Designing a nanobody against a DUF433 protein

The target is a DUF433 domain-containing protein from candidate division MSBL1.

Target sequence: MSEVKGKGSKIVKNEEVLGGKPRIEGTRIGVVDIVELYSELDYHPERIATELDLRIEQVFSALQYFYEHPNEIREEMKKRRNCSKNG

Starting nanobody, numbered sequentially like the target: QVQLVESGGGLVQAGGSLTLSCVASGRTDEIRSMGWFRQAPGKEREFVAAISIFGRNTNYADSVKGRFTISRDDAKNTVYLQMNSLKPEETAVYYCAAGFYLYVPRSSESYHYWGQGTQVTVSS

Modelled complex:
């Protein structure tokens, strides 16, 4: 994992990180985090990259994952809202 | 589950300074923002300051901007609120809050976990 940090823009899943939710390799930034900024708040991808200290290709990789797996990410967003209300 | 524990409250004279700390424990890897609210007797809970756990986004209530500074220590899952030039009207219970949103909201409904609160009393 760590030995490919400088080259990683891939989306990965590991049960030990974010409960296995899809994330940008080498970070704790999940695809859902990018999608909320992009789709809910209408942030431009370059703004997302700047605010999160990411490379632009990492942001586009997360968005690509969302467009390939939209129902997975939408379900995560729904669970996040429900989980927060229940504590 | 996430637990938030505040510390650093106490009694201070007007014009004085105080630093609050909030330590997050449990399932903290999904937390995206942490911040502080306060509630004085007979008043509604109000936003004070919050910070993104990633990046540099901060948000401050207008009444504290320039006097309060929020910061974080990611290795300790801890946020700090440095309060300078304290005023008697800032006497309140200060609550730590944590949430899932990176954009650092001001609304209490956008924060998902809460601490027990720490009393800050500013005397004349």
């Amino acid at each position: 994992m760590s030995e490919v940090k400088g080259k990683g823009s891939k989306i990965v899943k590991n049960e030990e990180v974010l409960g296995g939710k899809p994330r940008i390799e080498g970070t704790r930034i999940g695809v859902v985090d990018i999608v909320e900024l992009y789709s809910e708040l209408d942030y431009h991808p370059e703004r997302i990259a700047t605010e999160l200290d990411l490379r632009i290709e990492q942001v586009f990789s997360a968005l690509q994952y969302f467009y390939e797996h939209p129902n997975e990410i939408r379900e995560e967003m729904k669970k996040r809202r429900n989980c927060s209300k229940n504590g | 589950q996430v637990q938030l524990v505040e510390s650093g409250g106490g009694l201070v004279q007007a014009g004085g300074s105080l630093t609050l700390s909030c330590v997050a424990s449990g399932r903290t890897d999904e937390i995206r923002s942490m911040g502080w609210f306060r509630q004085a007797p007979g008043k509604e809970r109000e936003f004070v300051a919050a910070i993104s756990i990633f990046g540099r986004n901060t948000n401050y209530a207008d009444s504290v901007k320039g006097r309060f500074t929020i910061s974080r220590d990611d290795a300790k899952n801890t946020v700090y609120l440095q309060m300078n030039s304290l005023k008697p009207e800032e006497t309140a219970v200060y609550y730590c809050a944590a949430g899932f949103y990176l954009y650092v909201p001001r609304s209490s409904e956008s924060y998902h976990y809460w601490g027990q609160g720490t009393q800050v009393t500013v005397s004349s």

All structures and outcomes here are computed, and none has been tested by experiment.

The first variant combines T28V, R32K and Y101N. The binder's Thr28 only grazes the target's Arg28, and its Tyr101 rests against the target's Glu36. Its Arg32 forms a salt bridge with the target's Asp33 and a hydrogen bond to the Arg28 backbone, despite the nearby positive charges of Arg28 and Arg80. The prediction flags a possible affinity loss. The variant has no reliable placement on the target, so there are no new contacts to inspect. Keeping a positive charge at position 32 is not enough to carry this combination, and it is dropped.

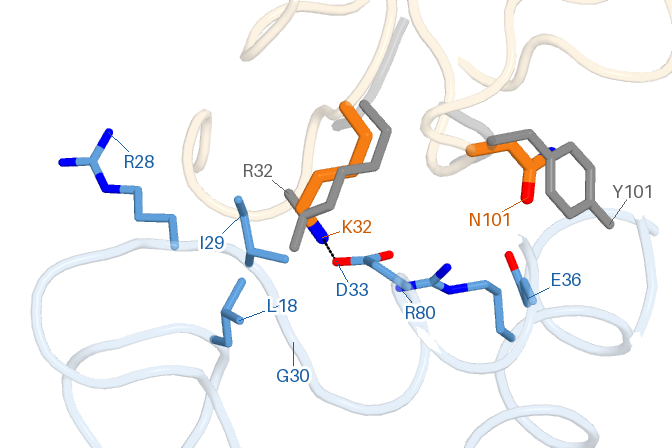
R32K and Y101N near the target's Arg28, Asp33 and Glu36, with old side chains in gray, new ones in orange and target residues in blue. Throughout, dashed lines are the polar contacts of just the one model drawn; only those that persist from model to model count as bonds in the text.

Next come E30R, R32Y and Y103S. The binder's Glu30 and Arg32 form salt bridges with the target's Lys21 and Asp33, respectively, and its Tyr103 lies against the target's Leu41. These changes are predicted to weaken binding greatly, and again the complex cannot be modelled with confidence. Reversing one charge, removing another and trimming an aromatic ring could each contribute. The starting design remains the parent sequence.

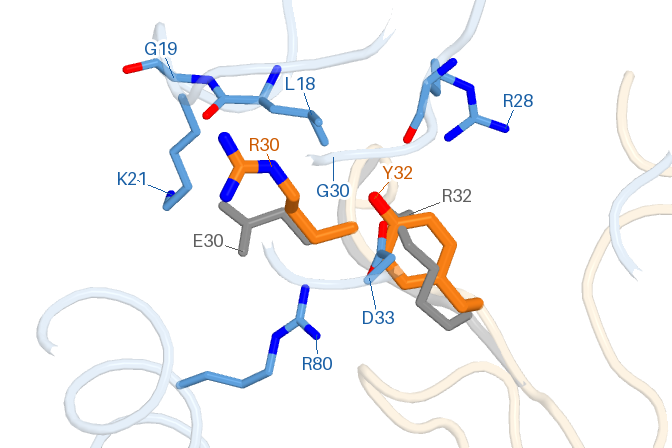
R32Y and E30R laid onto the earlier design's pose, near the target's Lys21, Arg28 and Asp33.

Another variant makes N57Y, V104T and S110G. The binder's Asn57, in CDR2, hydrogen bonds to the target's Glu51, while Val104 and Ser110 in CDR3 make no lasting contact. Predicted affinity roughly holds as a result. Tyr57 lies against the target's Tyr43 and Glu51, perhaps making up in packing for the lost hydrogen bond, and the other two positions stay out of contact. The changes are not kept.

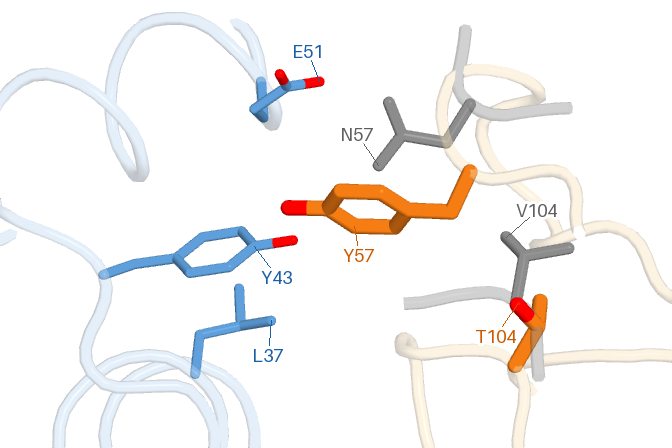
N57Y and V104T, with the target's Leu37, Tyr43 and Glu51.

L102V shortens a CDR3 side chain that sits against the target's Asp33 and Leu52. In the model, it seems to enhance affinity. Val102 keeps both contacts and adds the target's Leu37, which the binder's Tyr103 now touches too. The compact, branched side chain probably lets the loop settle closer to this hydrophobic patch of helix. This variant becomes the parent sequence.

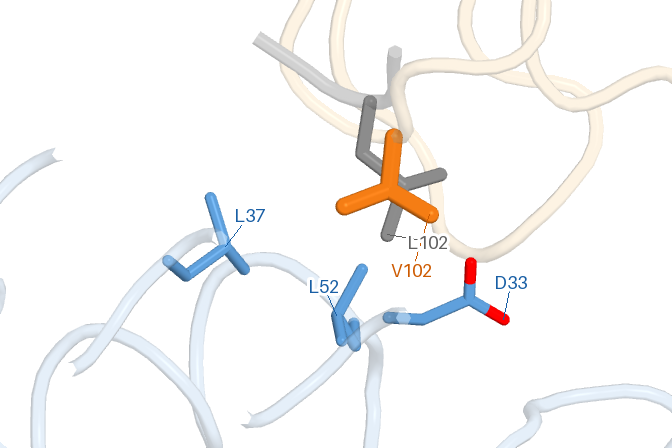
L102V beside the target's Asp33, Leu37 and Leu52.

F54L, G55L and F100L introduce three leucines. In CDR2, Phe54 leans on the target's Arg28 and Ile29, and Gly55 just brushes Glu51, Leu52 and Asp53. In CDR3, Phe100 touches the target's Arg80 and Cys83, with a backbone hydrogen bond to Arg80. The model flags a possible affinity gain, and all three changes are carried forward.

The binder shifts on the target. Leu54 now meets Asp33, Leu55 reaches Leu37, and Leu100 keeps the hold on Arg80. The binder's Asp29 gains a salt bridge with the target's Arg28, Tyr101 reaches Arg81, and the Val102 backbone hydrogen bonds to Glu36. In exchange, Asn57 lets go of Glu51, Val102 of Leu52 and Tyr103 of Leu37. The new seating probably suits the surface better overall, but no single leucine can take the credit.

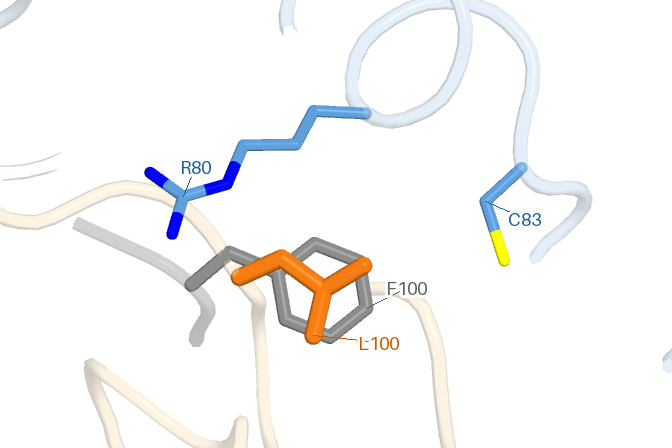
F100L beside the target's Arg80 and Cys83.

Y101T replaces a CDR3 ring that touches the target's Glu36, Arg80 and Arg81. It leaves predicted binding essentially unchanged. Thr101 still reaches Glu36 and Arg80, and the binder's His112 picks up a hydrogen bond to the target's Lys79 backbone. The ring and its contact with Arg81 appear dispensable, but the parent sequence keeps its tyrosine.

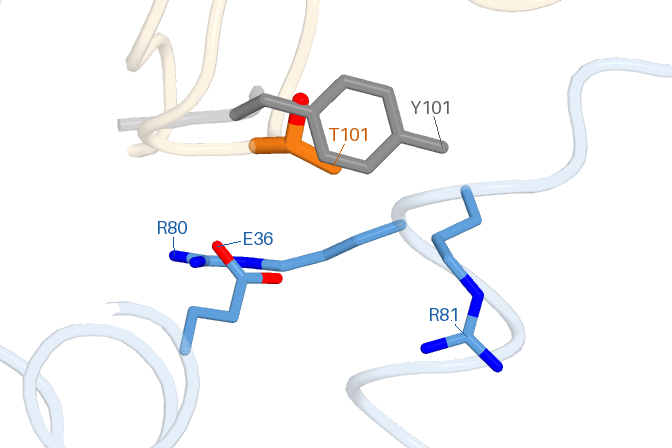
Y101T with the target's Glu36, Arg80 and Arg81.

R32Q changes the CDR1 arginine that pairs with the target's Asp33 and hydrogen bonds to the Arg28 backbone. As a result, predicted affinity falls sharply, and no dependable binding arrangement emerges. Glutamine can donate hydrogen bonds, but it is shorter and uncharged. The arginine's interactions apparently far outweigh any repulsion from the target's nearby Arg80, so it stays.

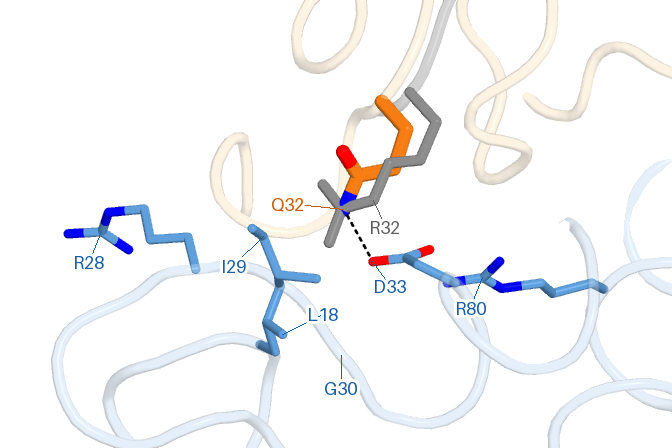
R32Q near the target's Arg28, Asp33 and Arg80.

The next variant has L54V, L55V and L100F, at binder leucines that touch the target's Asp33, Leu37 and Arg80, respectively. This seems to diminish modelled affinity greatly. Val54 scarcely reaches Ile29, and Val55 sits against Glu51 and Leu52. Phe100 still holds Arg80, but CDR3 loses the Tyr101 contact with Arg81 and the hydrogen bonds from Val102 to Glu36 and from His112 to the Arg80 backbone. The valines may be too short to support the parent's seating, though the phenylalanine could share the blame. All three leucines stay.

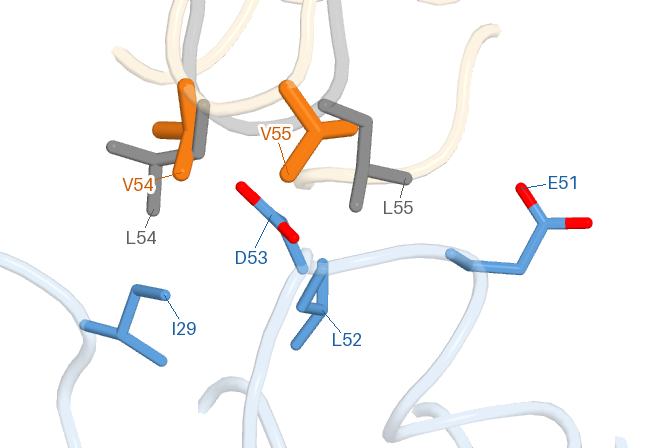
L55V and L54V, with the old binder laid onto the new pose, near the target's Ile29, Glu51 and Leu52.

R27I, Y101D and H112Y come together. The binder's Arg27 skims the target's Gly19, Tyr101 touches Glu36, Arg80 and Arg81, and His112 rests on Cys83 while hydrogen bonding to the Arg80 backbone. The prediction flags a possible affinity loss, and the set is dropped. Ile27 makes no stable contact, and Asp101 puts a negative charge beside the target's Glu36. Tyr112 keeps Cys83 but trades its bond to Arg80 for one to Asn86. Charge repulsion and the lost backbone bond are both plausible causes.

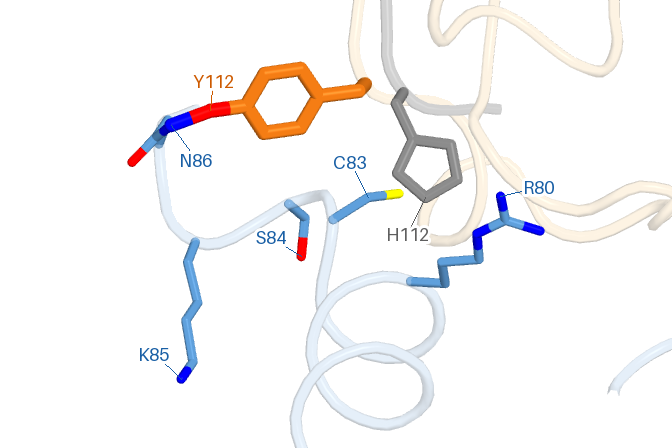
H112Y beside the target's Arg80, Cys83 and Asn86.

Y101T is then paired with E109G. The binder's Tyr101 lies against the target's Glu36, Arg80 and Arg81, while Glu109 has no consistent partner. The pair is expected to leave binding about the same. Thr101 again keeps Glu36 and Arg80, and Gly109 only brushes Cys83. Glu109 appears to contribute little, and the parent sequence stands.

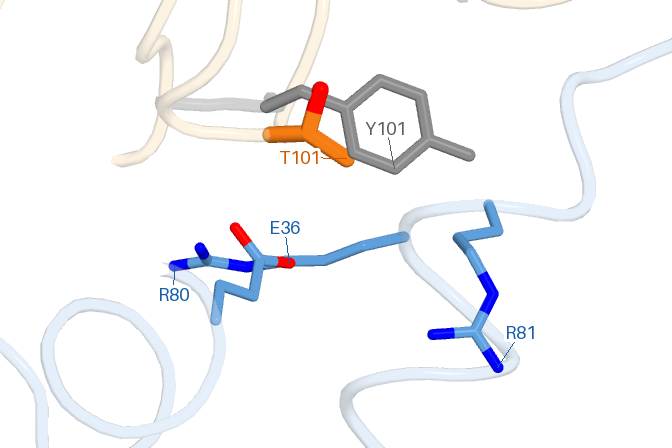
Y101T alongside the target's Glu36, Arg80 and Arg81.

D29L alters a CDR1 residue that forms a salt bridge with the target's Arg28, rests on Leu18 and hydrogen bonds to the Leu18 backbone. Predicted affinity drops steeply as a result. Leu29 makes only glancing contact with Glu16, Leu18 and Arg28, and the binder's Val102 loses its bond to Glu36. Although the target's Leu18 is hydrophobic, this spot seems to need the polar interactions that a leucine cannot supply. Asp29 is retained.

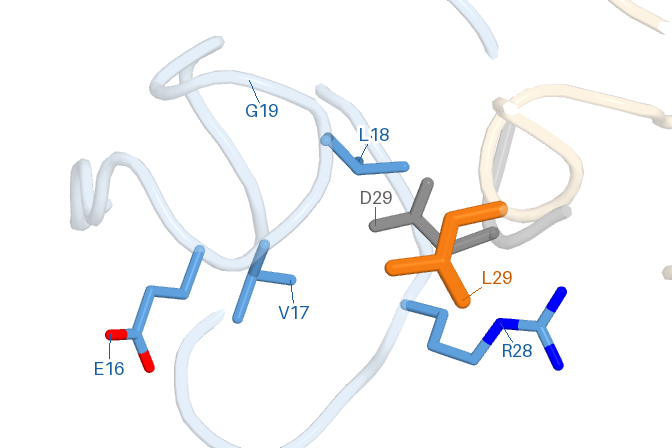
D29L near the target's Glu16, Leu18 and Arg28.

L55H puts a polar ring in place of the CDR2 leucine that meets the target's Leu37. In the model, it seems to diminish affinity substantially and is not kept. His55 lies against the target's Glu51 and Leu52 and hydrogen bonds to the Glu51 backbone. Like Val55 earlier, it misses Leu37, which suggests that this hydrophobic contact is worth more than the new hydrogen bond.

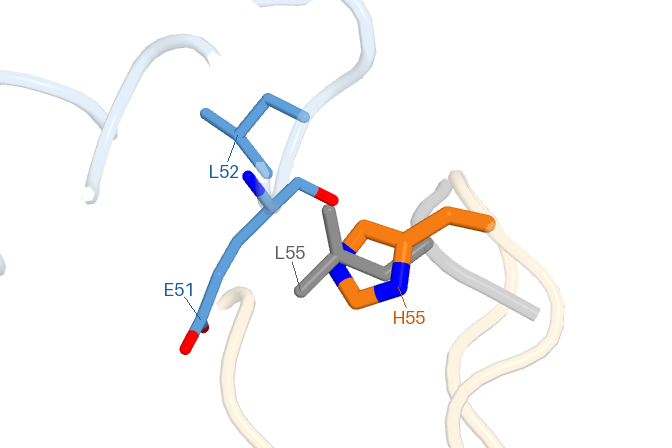
L55H, with the old binder laid onto the new pose, beside the target's Glu51 and Leu52.

H112E changes the CDR3 histidine that touches the target's Cys83 and hydrogen bonds to the Arg80 backbone. It is flagged as a possible loss of predicted affinity. Glu112 keeps Cys83 but loses the hydrogen bond, while the binder's Tyr101 leaves Arg80 and Val102 loses its bond to Glu36. An acid might look suited to this basic stretch, but a charged glutamate cannot donate to a backbone carbonyl, as the histidine probably does. His112 stays.

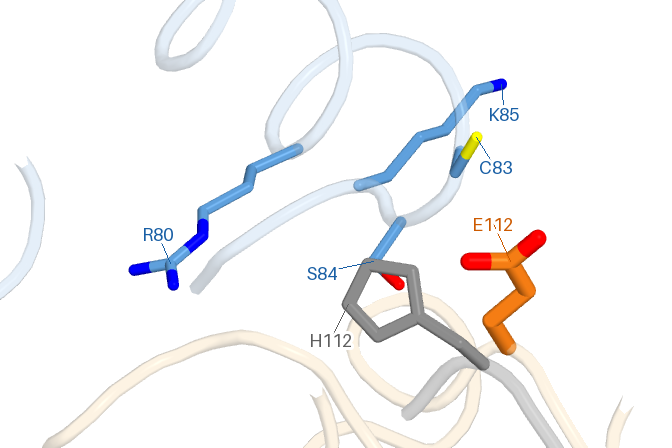
H112E with the target's Arg80, Cys83 and Lys85.

S33T in CDR1 and P105R in CDR3 change two residues with no sustained target contact. Together they are predicted to strengthen binding, and the variant becomes the parent sequence. Neither new side chain settles on the target. Elsewhere, the binder's Leu54 gains the target's Ile29 and Tyr103 hydrogen bonds to Glu40, while Val102 leaves Asp33. The effect is presumably indirect, perhaps through loop shape, and the contacts do not show which change is responsible.

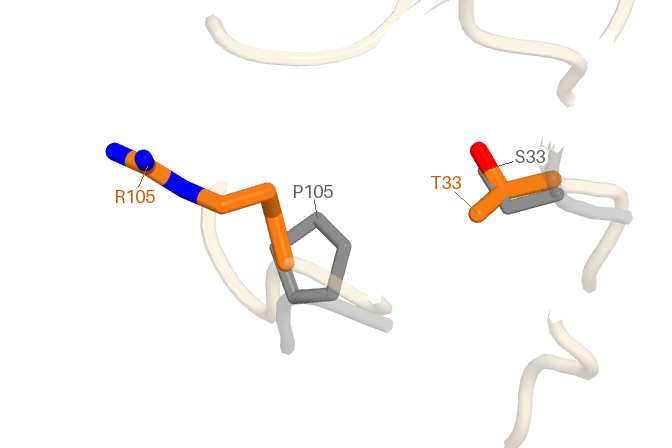
S33T and P105R, with no target residue close enough to be drawn.

L100F and V102L restore two starting residues in CDR3. Leu100 rests on the target's Arg80 and Val102 on Glu36 and Leu37, each also making a backbone hydrogen bond. As a result of the pair, computed affinity decreases markedly. Phe100 adds Cys83 and Leu102 adds Asp33, but both backbone bonds disappear, as do the Leu54 contact with Ile29 and the Tyr103 bond to Glu40. The extra bulk may hold the loop away from its polar partners. The smaller residues stay.

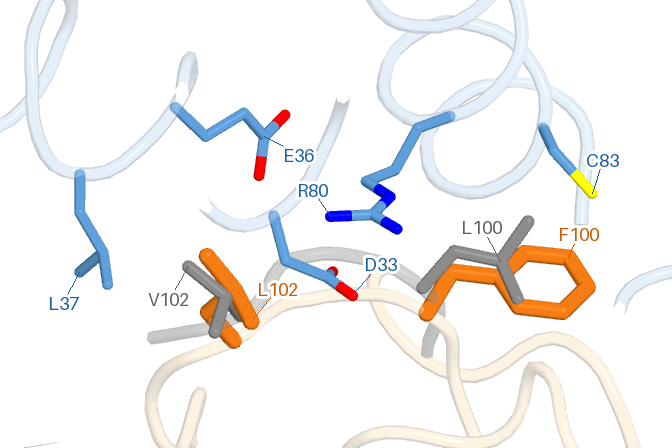
V102L and L100F near the target's Asp33, Glu36, Leu37 and Arg80.

R32W places a large aromatic ring where the binder's arginine pairs with the target's Asp33 and bonds to the Arg28 backbone. It seems to cut predicted affinity severely and is discarded. Trp32 lies against both residues and hydrogen bonds to Asp33, but the salt bridge and backbone bond are gone. Neighboring contacts rearrange, with gains for the binder's Asp29, Leu54 and Val102, but Leu54 loses the target's Asp33, Tyr101 loses Arg81 and Val102 loses its bond to Glu36. Added packing appears to be a poor substitute for arginine's charge and geometry.

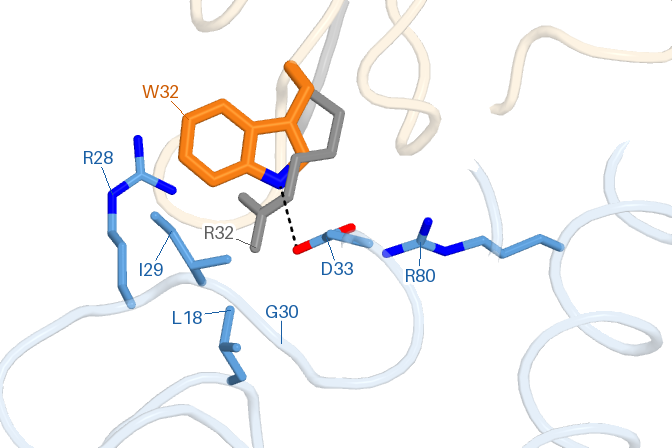
R32W beside the target's Arg28, Asp33 and Arg80.

The best design overall carries S33T, F54L, G55L, F100L, L102V and P105R. It is predicted to bind far better than the start, with a confidently modelled interface.

Final sequence: QVQLVESGGGLVQAGGSLTLSCVASGRTDEIRTMGWFRQAPGKEREFVAAISILLRNTNYADSVKGRFTISRDDAKNTVYLQMNSLKPEETAVYYCAAGLYVYVRRSSESYHYWGQGTQVTVSS

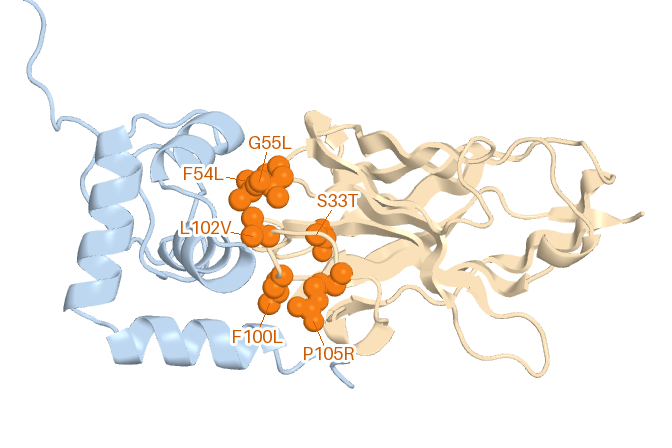
The whole final complex, with the target in pale blue, the binder in pale orange and side chains that differ from the start as orange spheres.

For this target, the predictions favor charged anchors in CDR1. The binder's Arg32 pairs with the target's Asp33 and bonds to the Arg28 backbone, and Asp29 bonds to the Leu18 backbone. Glu30 pairs with the target's Lys21, though it is never changed alone.

Beside these, they favor moderately sized aliphatic residues: binder Leu54 against the target's Ile29 and Asp33, Leu55 and Val102 against Leu37, and Leu100 against Arg80. CDR3 does best when it keeps the backbone hydrogen bonds from positions 100 and 102 to Arg80 and Glu36, with His112 bonding to the Arg80 backbone and Tyr103 reaching Glu40 and Leu41. Thr33 and Arg105 help as a pair from outside the interface, and position 101 accepts tyrosine or threonine.

The predictions argue against replacing the binder's Arg32, or putting leucine at 29, histidine at 55 or glutamate at 112. On evidence from combined changes only, they also disfavor valines at 54 and 55, a return to bulkier residues at 100 and 102, and an acid at 101 facing the target's Glu36.